The starting design is an 80-residue minibinder against the hydrogenase maturation factor HypA from unclassified Candidatus Bathyarchaeota. Its first strand pairs with a target strand, while its two helices rest against a helical patch.

Target sequence: MHEWALAEAIVEAVCGYLSKRGVNRVASLKVAVGELQSVDEGILRFAVEELFKGRGVEVSSLVFEKEPAVFRCNSCGRTWRLEDLGIPEDAREAIHFIPEVFHVFTRCPHCGSQDLEIIQGRGVYIGSLEL

Starting binder: GVSFRIKLYFEDYSEEELEELRRKFFEIVERMARRMVEEEGVSEPEAEAEKNIMREQVDETIAEAKKRAGQIEVEEVEEN

Computed backbone of the complex, before any changes:
Amino acid sequence: MHEWALAEAIVEAVCGYLSKRGVNRVASLKVAVGELQSVDEGILRFAVEELFKGRGVEVSSLVFEKEPAVFRCNSCGRTWRLEDLGIPEDAREAIHFIPEVFHVFTRCPHCGSQDLEIIQGRGVYIGSLEL
Amino acid sequence: GVSFRIKLYFEDYSEEELEELRRKFFEIVERMARRMVEEEGVSEPEAEAEKNIMREQVDETIAEAKKRAGQIEVEEVEEN
């Protein structure tokens, strides 16, 4: 059900943009789904399409892409990807349930700090909206 | 064009589901502490201390997840 809540947020954001311009069609919409966002892309696509239909908005091209997770050490500024985490497989899976738990299972590979942040890959990014 | 970043926080987890995740995370912590002793040469008292710290951090993370449950944050990142 978080797919439907996320789809509603996507459609609300797009429709808000469209209404300011007095239009009801979109030539291209690209949605990057974060690697850490635990969603079924098939369900998300269906929900987004249904919500746009309900709003009377035509979308000619709807593309979903994967946005890689990026972590940052706030102490030293280094960044890394999910595959660069040196942690057990079960801990890696756990991050997909509550991504913020990752700081429990890992340390900065450069300086050992626990002051870590997810800077990408949590949620969705609407990176292209063409009318 | 315009772009947006949309975050959805933990809306689908019930209280019961969060408790199940807590137990799962504690099992992971337990296995990590065991590996510290068995594979990394960490002393038992040191591994136990680390385990307790990790458990507290799990509880803080879950508490924050409960607090933020169902929140959707929208950040407009405008690009033309």

Binder F4 and I6 form backbone hydrogen bonds with target I126 and V124, and the binder's helices cover target F97, I98, V101, V104 and F105. All structures and outcomes here come from computation, and none was measured in a laboratory. Each round tests a mutation on the current lead, initially the starting design.

## Round 1: Y13L

Binder loop residue Y13 lies against target F97 and hydrogen-bonds to its backbone. What does Y13L do?

It is predicted to be deleterious. Leucine still meets F97, but the hydrogen bond goes, as does binder F25's contact with target I98. The tyrosine hydroxyl probably helps anchor this loop.

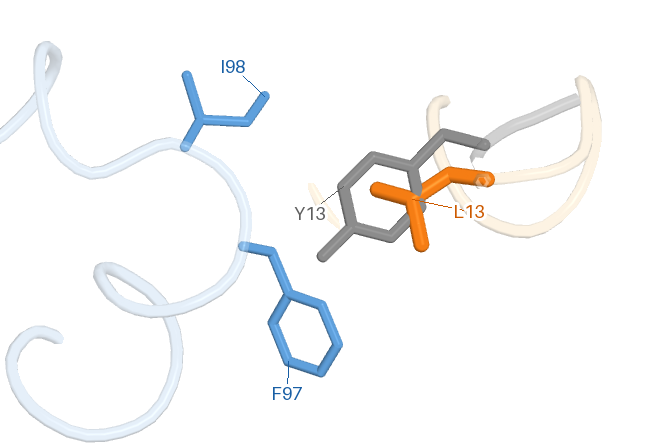
Y13L beside target F97 and I98, with the old side chain gray, the new one orange and target residues blue. Throughout, dashed lines are the polar contacts of just the one model drawn; the text goes by what most predictions agree on, which may be fewer bonds.

## Round 2: L18G

L18, in the binder's first helix, only grazes target I98. How does L18G fare?

The predicted effect is deleterious. Glycine makes no lasting contact, and binder F25 parts from I98. Glycine's flexibility may unsettle the helix.

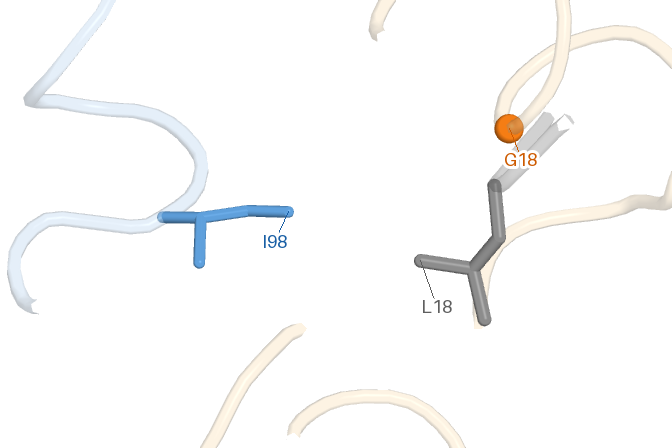
L18G near target I98.

## Round 3: M54I

M54, in the binder's second helix, rests on target V104. What follows from M54I?

This mutation is predicted to be strongly deleterious. Isoleucine still reaches V104, but binder V58 no longer does, while binder V29 meets target F105. Branching near the backbone may shift how the helices sit.

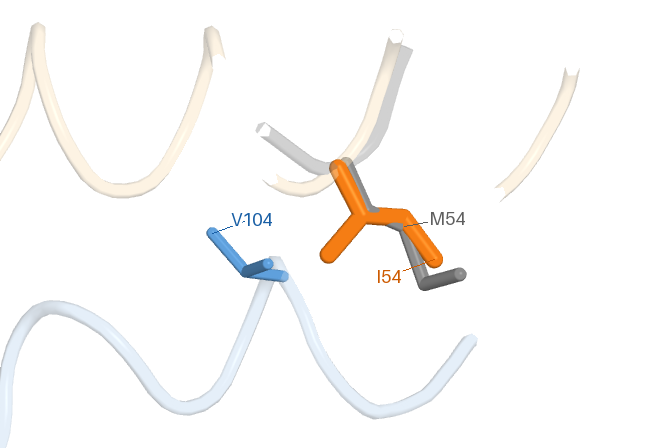
M54I beside target V104.

## Round 4: I62R

Binder I62, also in the second helix, brushes target I98. What happens with I62R?

A deleterious effect is predicted. Arginine likewise brushes I98, and binder Y9 and F10 gain contacts with target R122 and E100, respectively. These contacts do not explain the setback, though a charge may sit poorly in nonpolar surroundings.

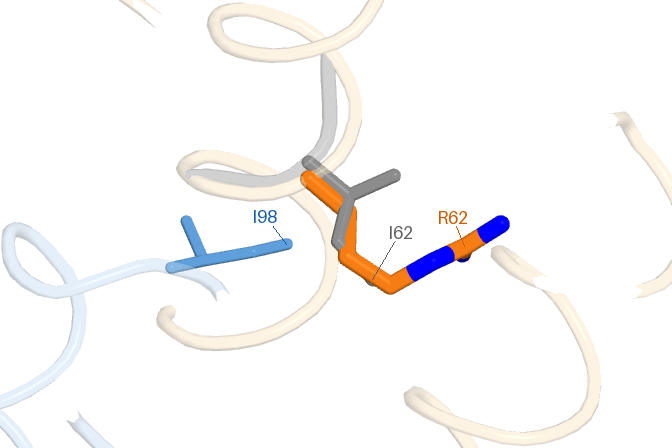
I62R near target I98.

## Round 5: L8D

L8, on the binder's first strand, touches target L6. How does L8D compare?

It is predicted to be neutral, so the current lead stays. Aspartate leaves L6 and skims target R122. Binder Y9 gains a backbone hydrogen bond to R122 and binder F10 meets target E100, perhaps compensating.

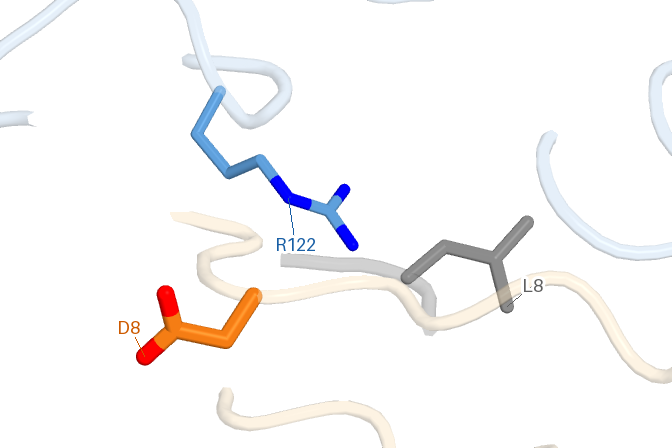
L8D near target R122, with the old binder overlaid on the new pose.

## Round 6: K24R

Binder K24 leans from the first helix onto target F97. What does K24R bring?

The prediction is neutral. Arginine keeps the charge but holds no steady contact, suggesting that lysine's touch on F97 contributes little.

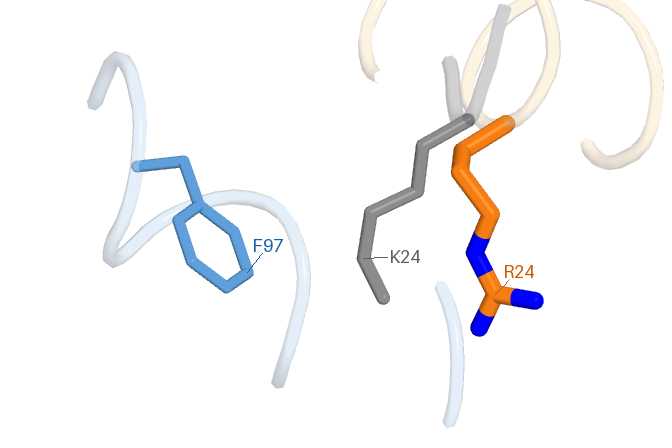
K24R near target F97.

## Round 7: I28N

I28, in the binder's first helix, nestles against target D90, A91 and F105. What is the effect of I28N?

The mutation is predicted to be deleterious. Asparagine keeps the same neighbors, and binder V29 also reaches F105. A polar amide probably suits the alanine and aromatic ring less well than isoleucine does.

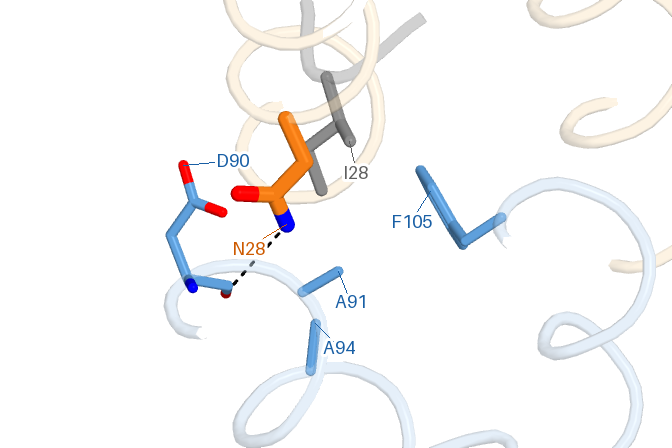
I28N among target D90, A91, A94 and F105.

## Round 8: I72L

On the binder's second strand, I72 contacts target A9. What comes of I72L?

The swap is predicted to be neutral. Leucine touches A9 only lightly, while binder V2 picks up target L129. The exact hydrophobic shape here seems to matter little.

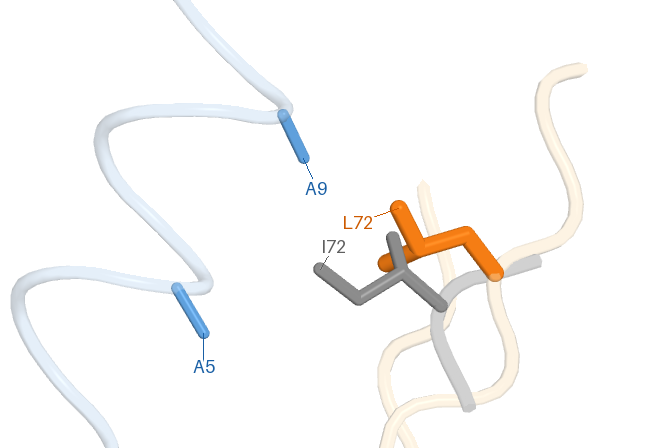
I72L beside target A5 and A9.

## Round 9: E79A

E79, in the binder's tail, just reaches target Y125. How does E79A fare?

Its predicted effect is neutral. Alanine has no persistent target contact, and binder V2 meets target L129. The glutamate appears dispensable.

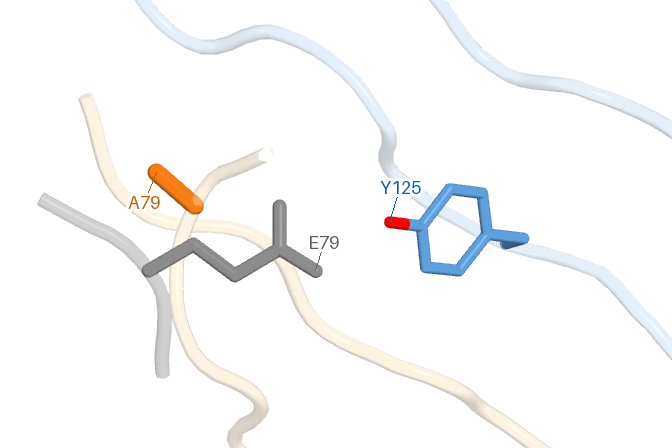
E79A near target Y125.

## Round 10: V2S

Binder V2, early in the first strand, sits against target Y17. What does V2S do?

A neutral result is predicted. Serine grazes target Y17, R21, L129, E130 and L131, suggesting a tolerant edge of the interface.

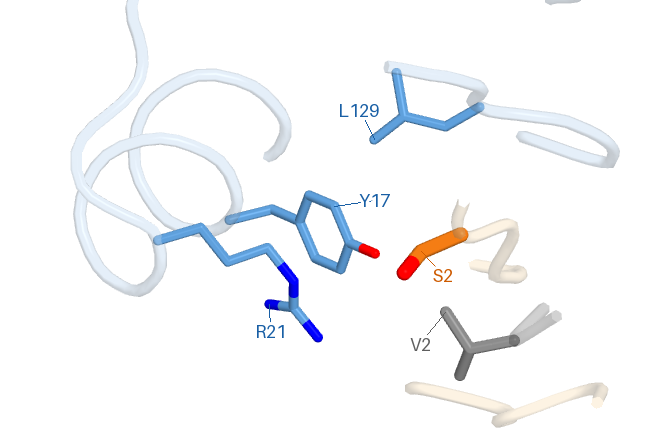
V2S near target Y17, R21 and L129, with the old binder overlaid on the new pose.

## Round 11: T61M

T61, in the binder's second helix, contacts target E100 and V101 and hydrogen-bonds to target H103. What follows from T61M?

It is predicted to be deleterious. Methionine retains E100 and V101 but loses the hydrogen bond. The missing hydroxyl or the added bulk may be responsible.

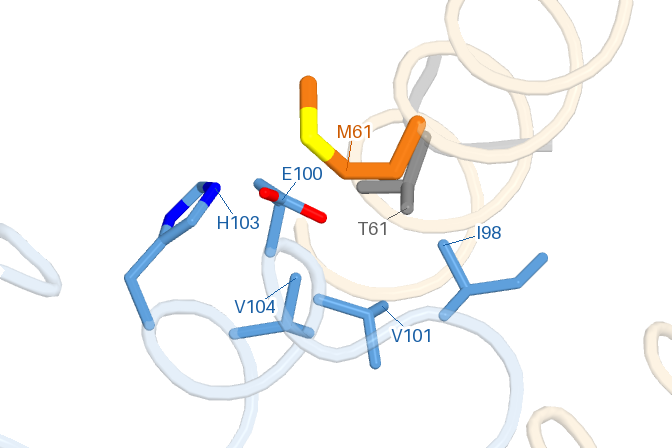
T61M among target I98, E100, V101, H103 and V104.

## Round 12: I28D

Binder I28 still lies against target D90, A91 and F105. How does I28D compare?

The prediction is deleterious. Aspartate keeps D90 and F105 but loses A91, while binder V29 gains F105. As with asparagine, lost hydrophobic character is the likely cost, and repulsion from D90 may add to it.

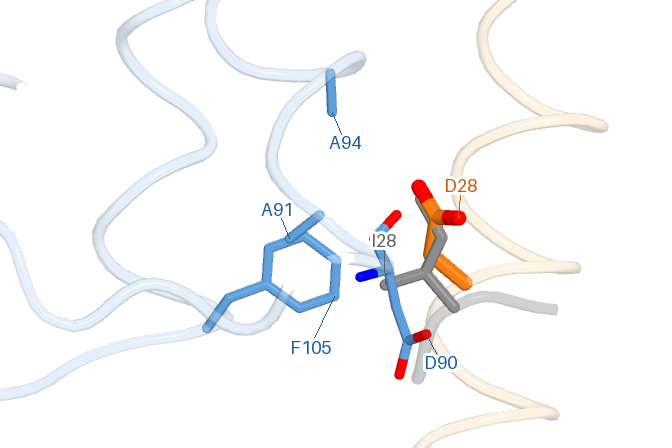
I28D among target D90, A91, A94 and F105.

## Round 13: F10N

F10, in the loop after the binder's first strand, rests on target I98. What happens with F10N?

It is predicted to be beneficial and joins the current lead. Asparagine instead meets target H2 and hydrogen-bonds to the backbone of target S38. Nearby, binder I6 gains target L6, binder K7 gains target R122, and binder L8 forms a backbone hydrogen bond with target Q37. The smaller, polar residue may let the strand settle closer.

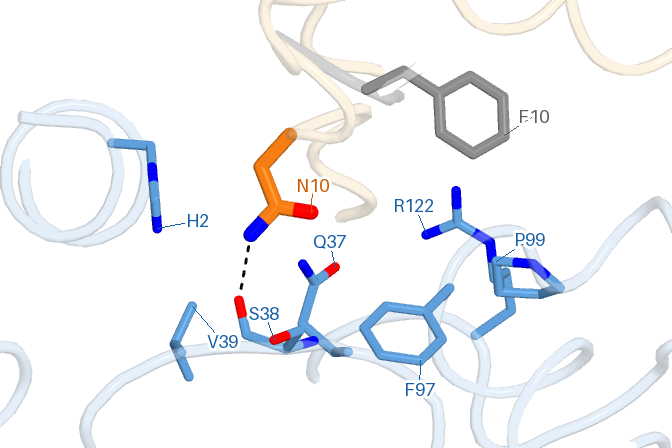
F10N with target H2, Q37, S38, V39, F97, P99 and R122.

## Round 14: E79D

In the current lead, tail residue E79 lightly touches target Y17. What does E79D bring?

The change is predicted to be neutral. Aspartate finds no stable partner, and as with alanine, little seems to depend on this side chain.

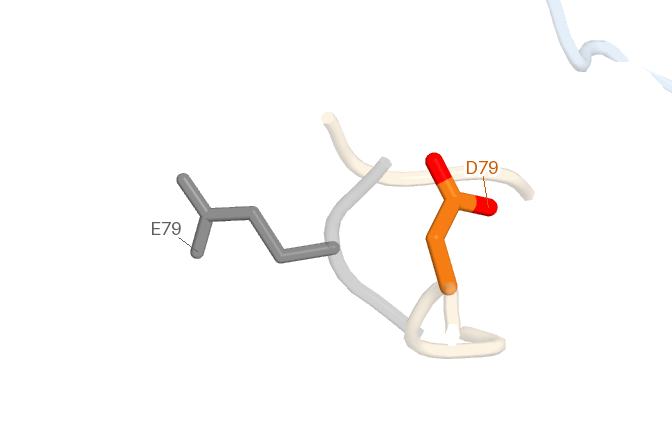
E79D with the old binder overlaid on the new pose and no target residue close enough to draw.

## Round 15: R31K

R31, in the binder's first helix, forms a salt bridge with target D90. What is the effect of R31K?

The predicted outcome is neutral. Lysine preserves the bridge, so either positive side chain appears to serve.

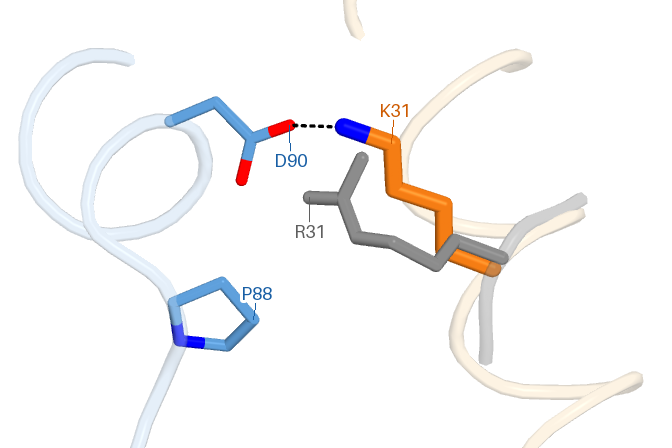
R31K beside target P88 and D90.

## Round 16: L8P

Binder strand residue L8 now contacts target H2 and L6, with backbone hydrogen bonds to target Q37 and R122. How does L8P fare?

This mutation is predicted to be deleterious. Proline merely skims target R122 and G123, and the hydrogen bonds vanish. Binder I6, K7 and N10 lose target L6, R122 and H2, respectively. Since aspartate is tolerated in the starting design, proline's rigid ring and missing backbone NH are the likelier cause, although the backgrounds differ.

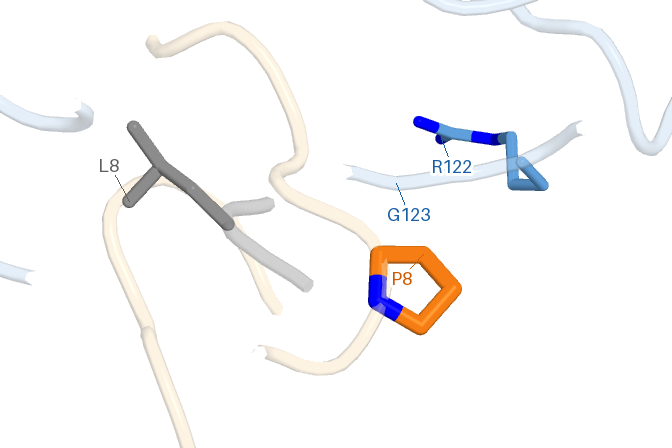
L8P near target R122 and G123, with the old binder overlaid on the new pose.

## Round 17: R5V

R5, on the binder's first strand, lies against target Y125 and forms a salt bridge with target E67. What comes of R5V?

A neutral effect is predicted. Valine keeps Y125 without the bridge, and binder D12 meets target H2. The charge pair may be worth little, or its loss may be offset.

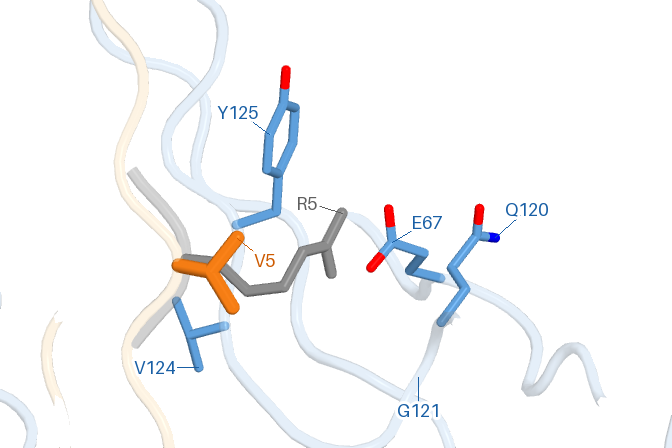
R5V with target E67, Q120, G121, V124 and Y125.

## Round 18: S3G

Binder S3, also on the first strand, touches target Y125. What does S3G do?

It is predicted to be beneficial and is carried forward. Glycine only brushes target I126 and G127. Binder E79 gains G127, while binder R68 loses a salt bridge with target E100. These contacts do not clearly explain the gain, though added backbone freedom might help the strand fit.

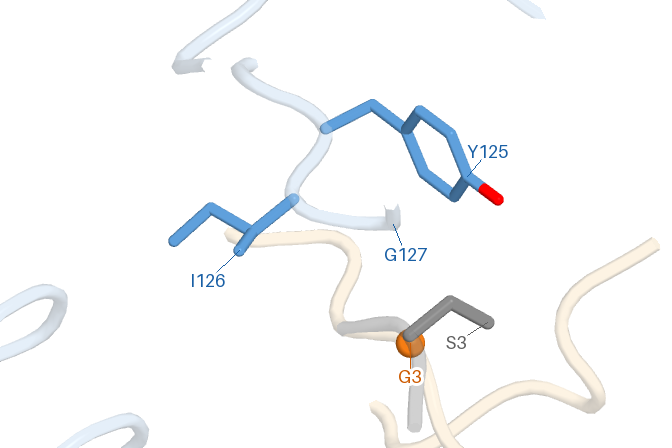
S3G beside target Y125, I126 and G127.

## What this target wants

The best design overall carries S3G/F10N. Together these mutations are predicted to be strongly beneficial relative to the start, and the interface is modelled with confidence.

Final binder: GVGFRIKLYNEDYSEEELEELRRKFFEIVERMARRMVEEEGVSEPEAEAEKNIMREQVDETIAEAKKRAGQIEVEEVEEN

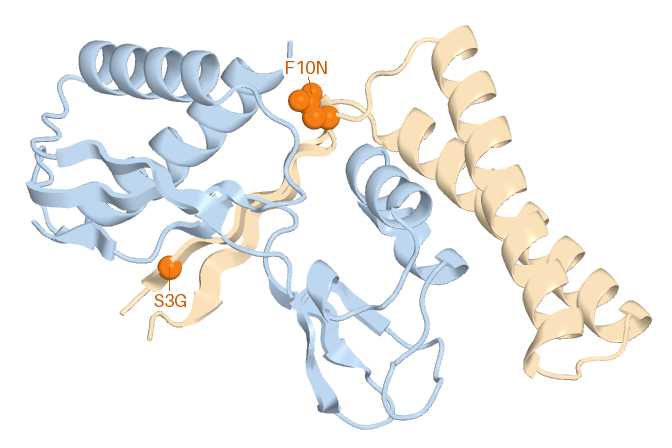
The final complex, with the target pale blue, the binder pale orange and the side chains that differ from the start as orange spheres.

The predictions favor a binder strand whose hydrophobic F4 and I6 pair through the backbone with target I126 and V124. Around them, they favor glycine at binder position 3, a backbone able to hydrogen-bond at 8, and asparagine at 10, reaching target S38.

Across the target's helical patch, they favor nonpolar cover, including binder I28 and an unbranched M54. Binder L21, F25, M32, V58 and A65 also line this patch but, like F4 and I6, go untested. Tyrosine is preferred at binder position 13, where it bonds to the backbone of target F97. So is compact threonine at 61, although its bond to target H103 is absent from the final model. Arginine or lysine at binder position 31 complements target D90.

Binder positions 2, 5, 24, 72 and 79 tolerate the mutations tried. The predictions argue against proline at 8, leucine at 13, glycine at 18, asparagine or aspartate at 28, methionine at 61, arginine at 62 and, above all, isoleucine at 54.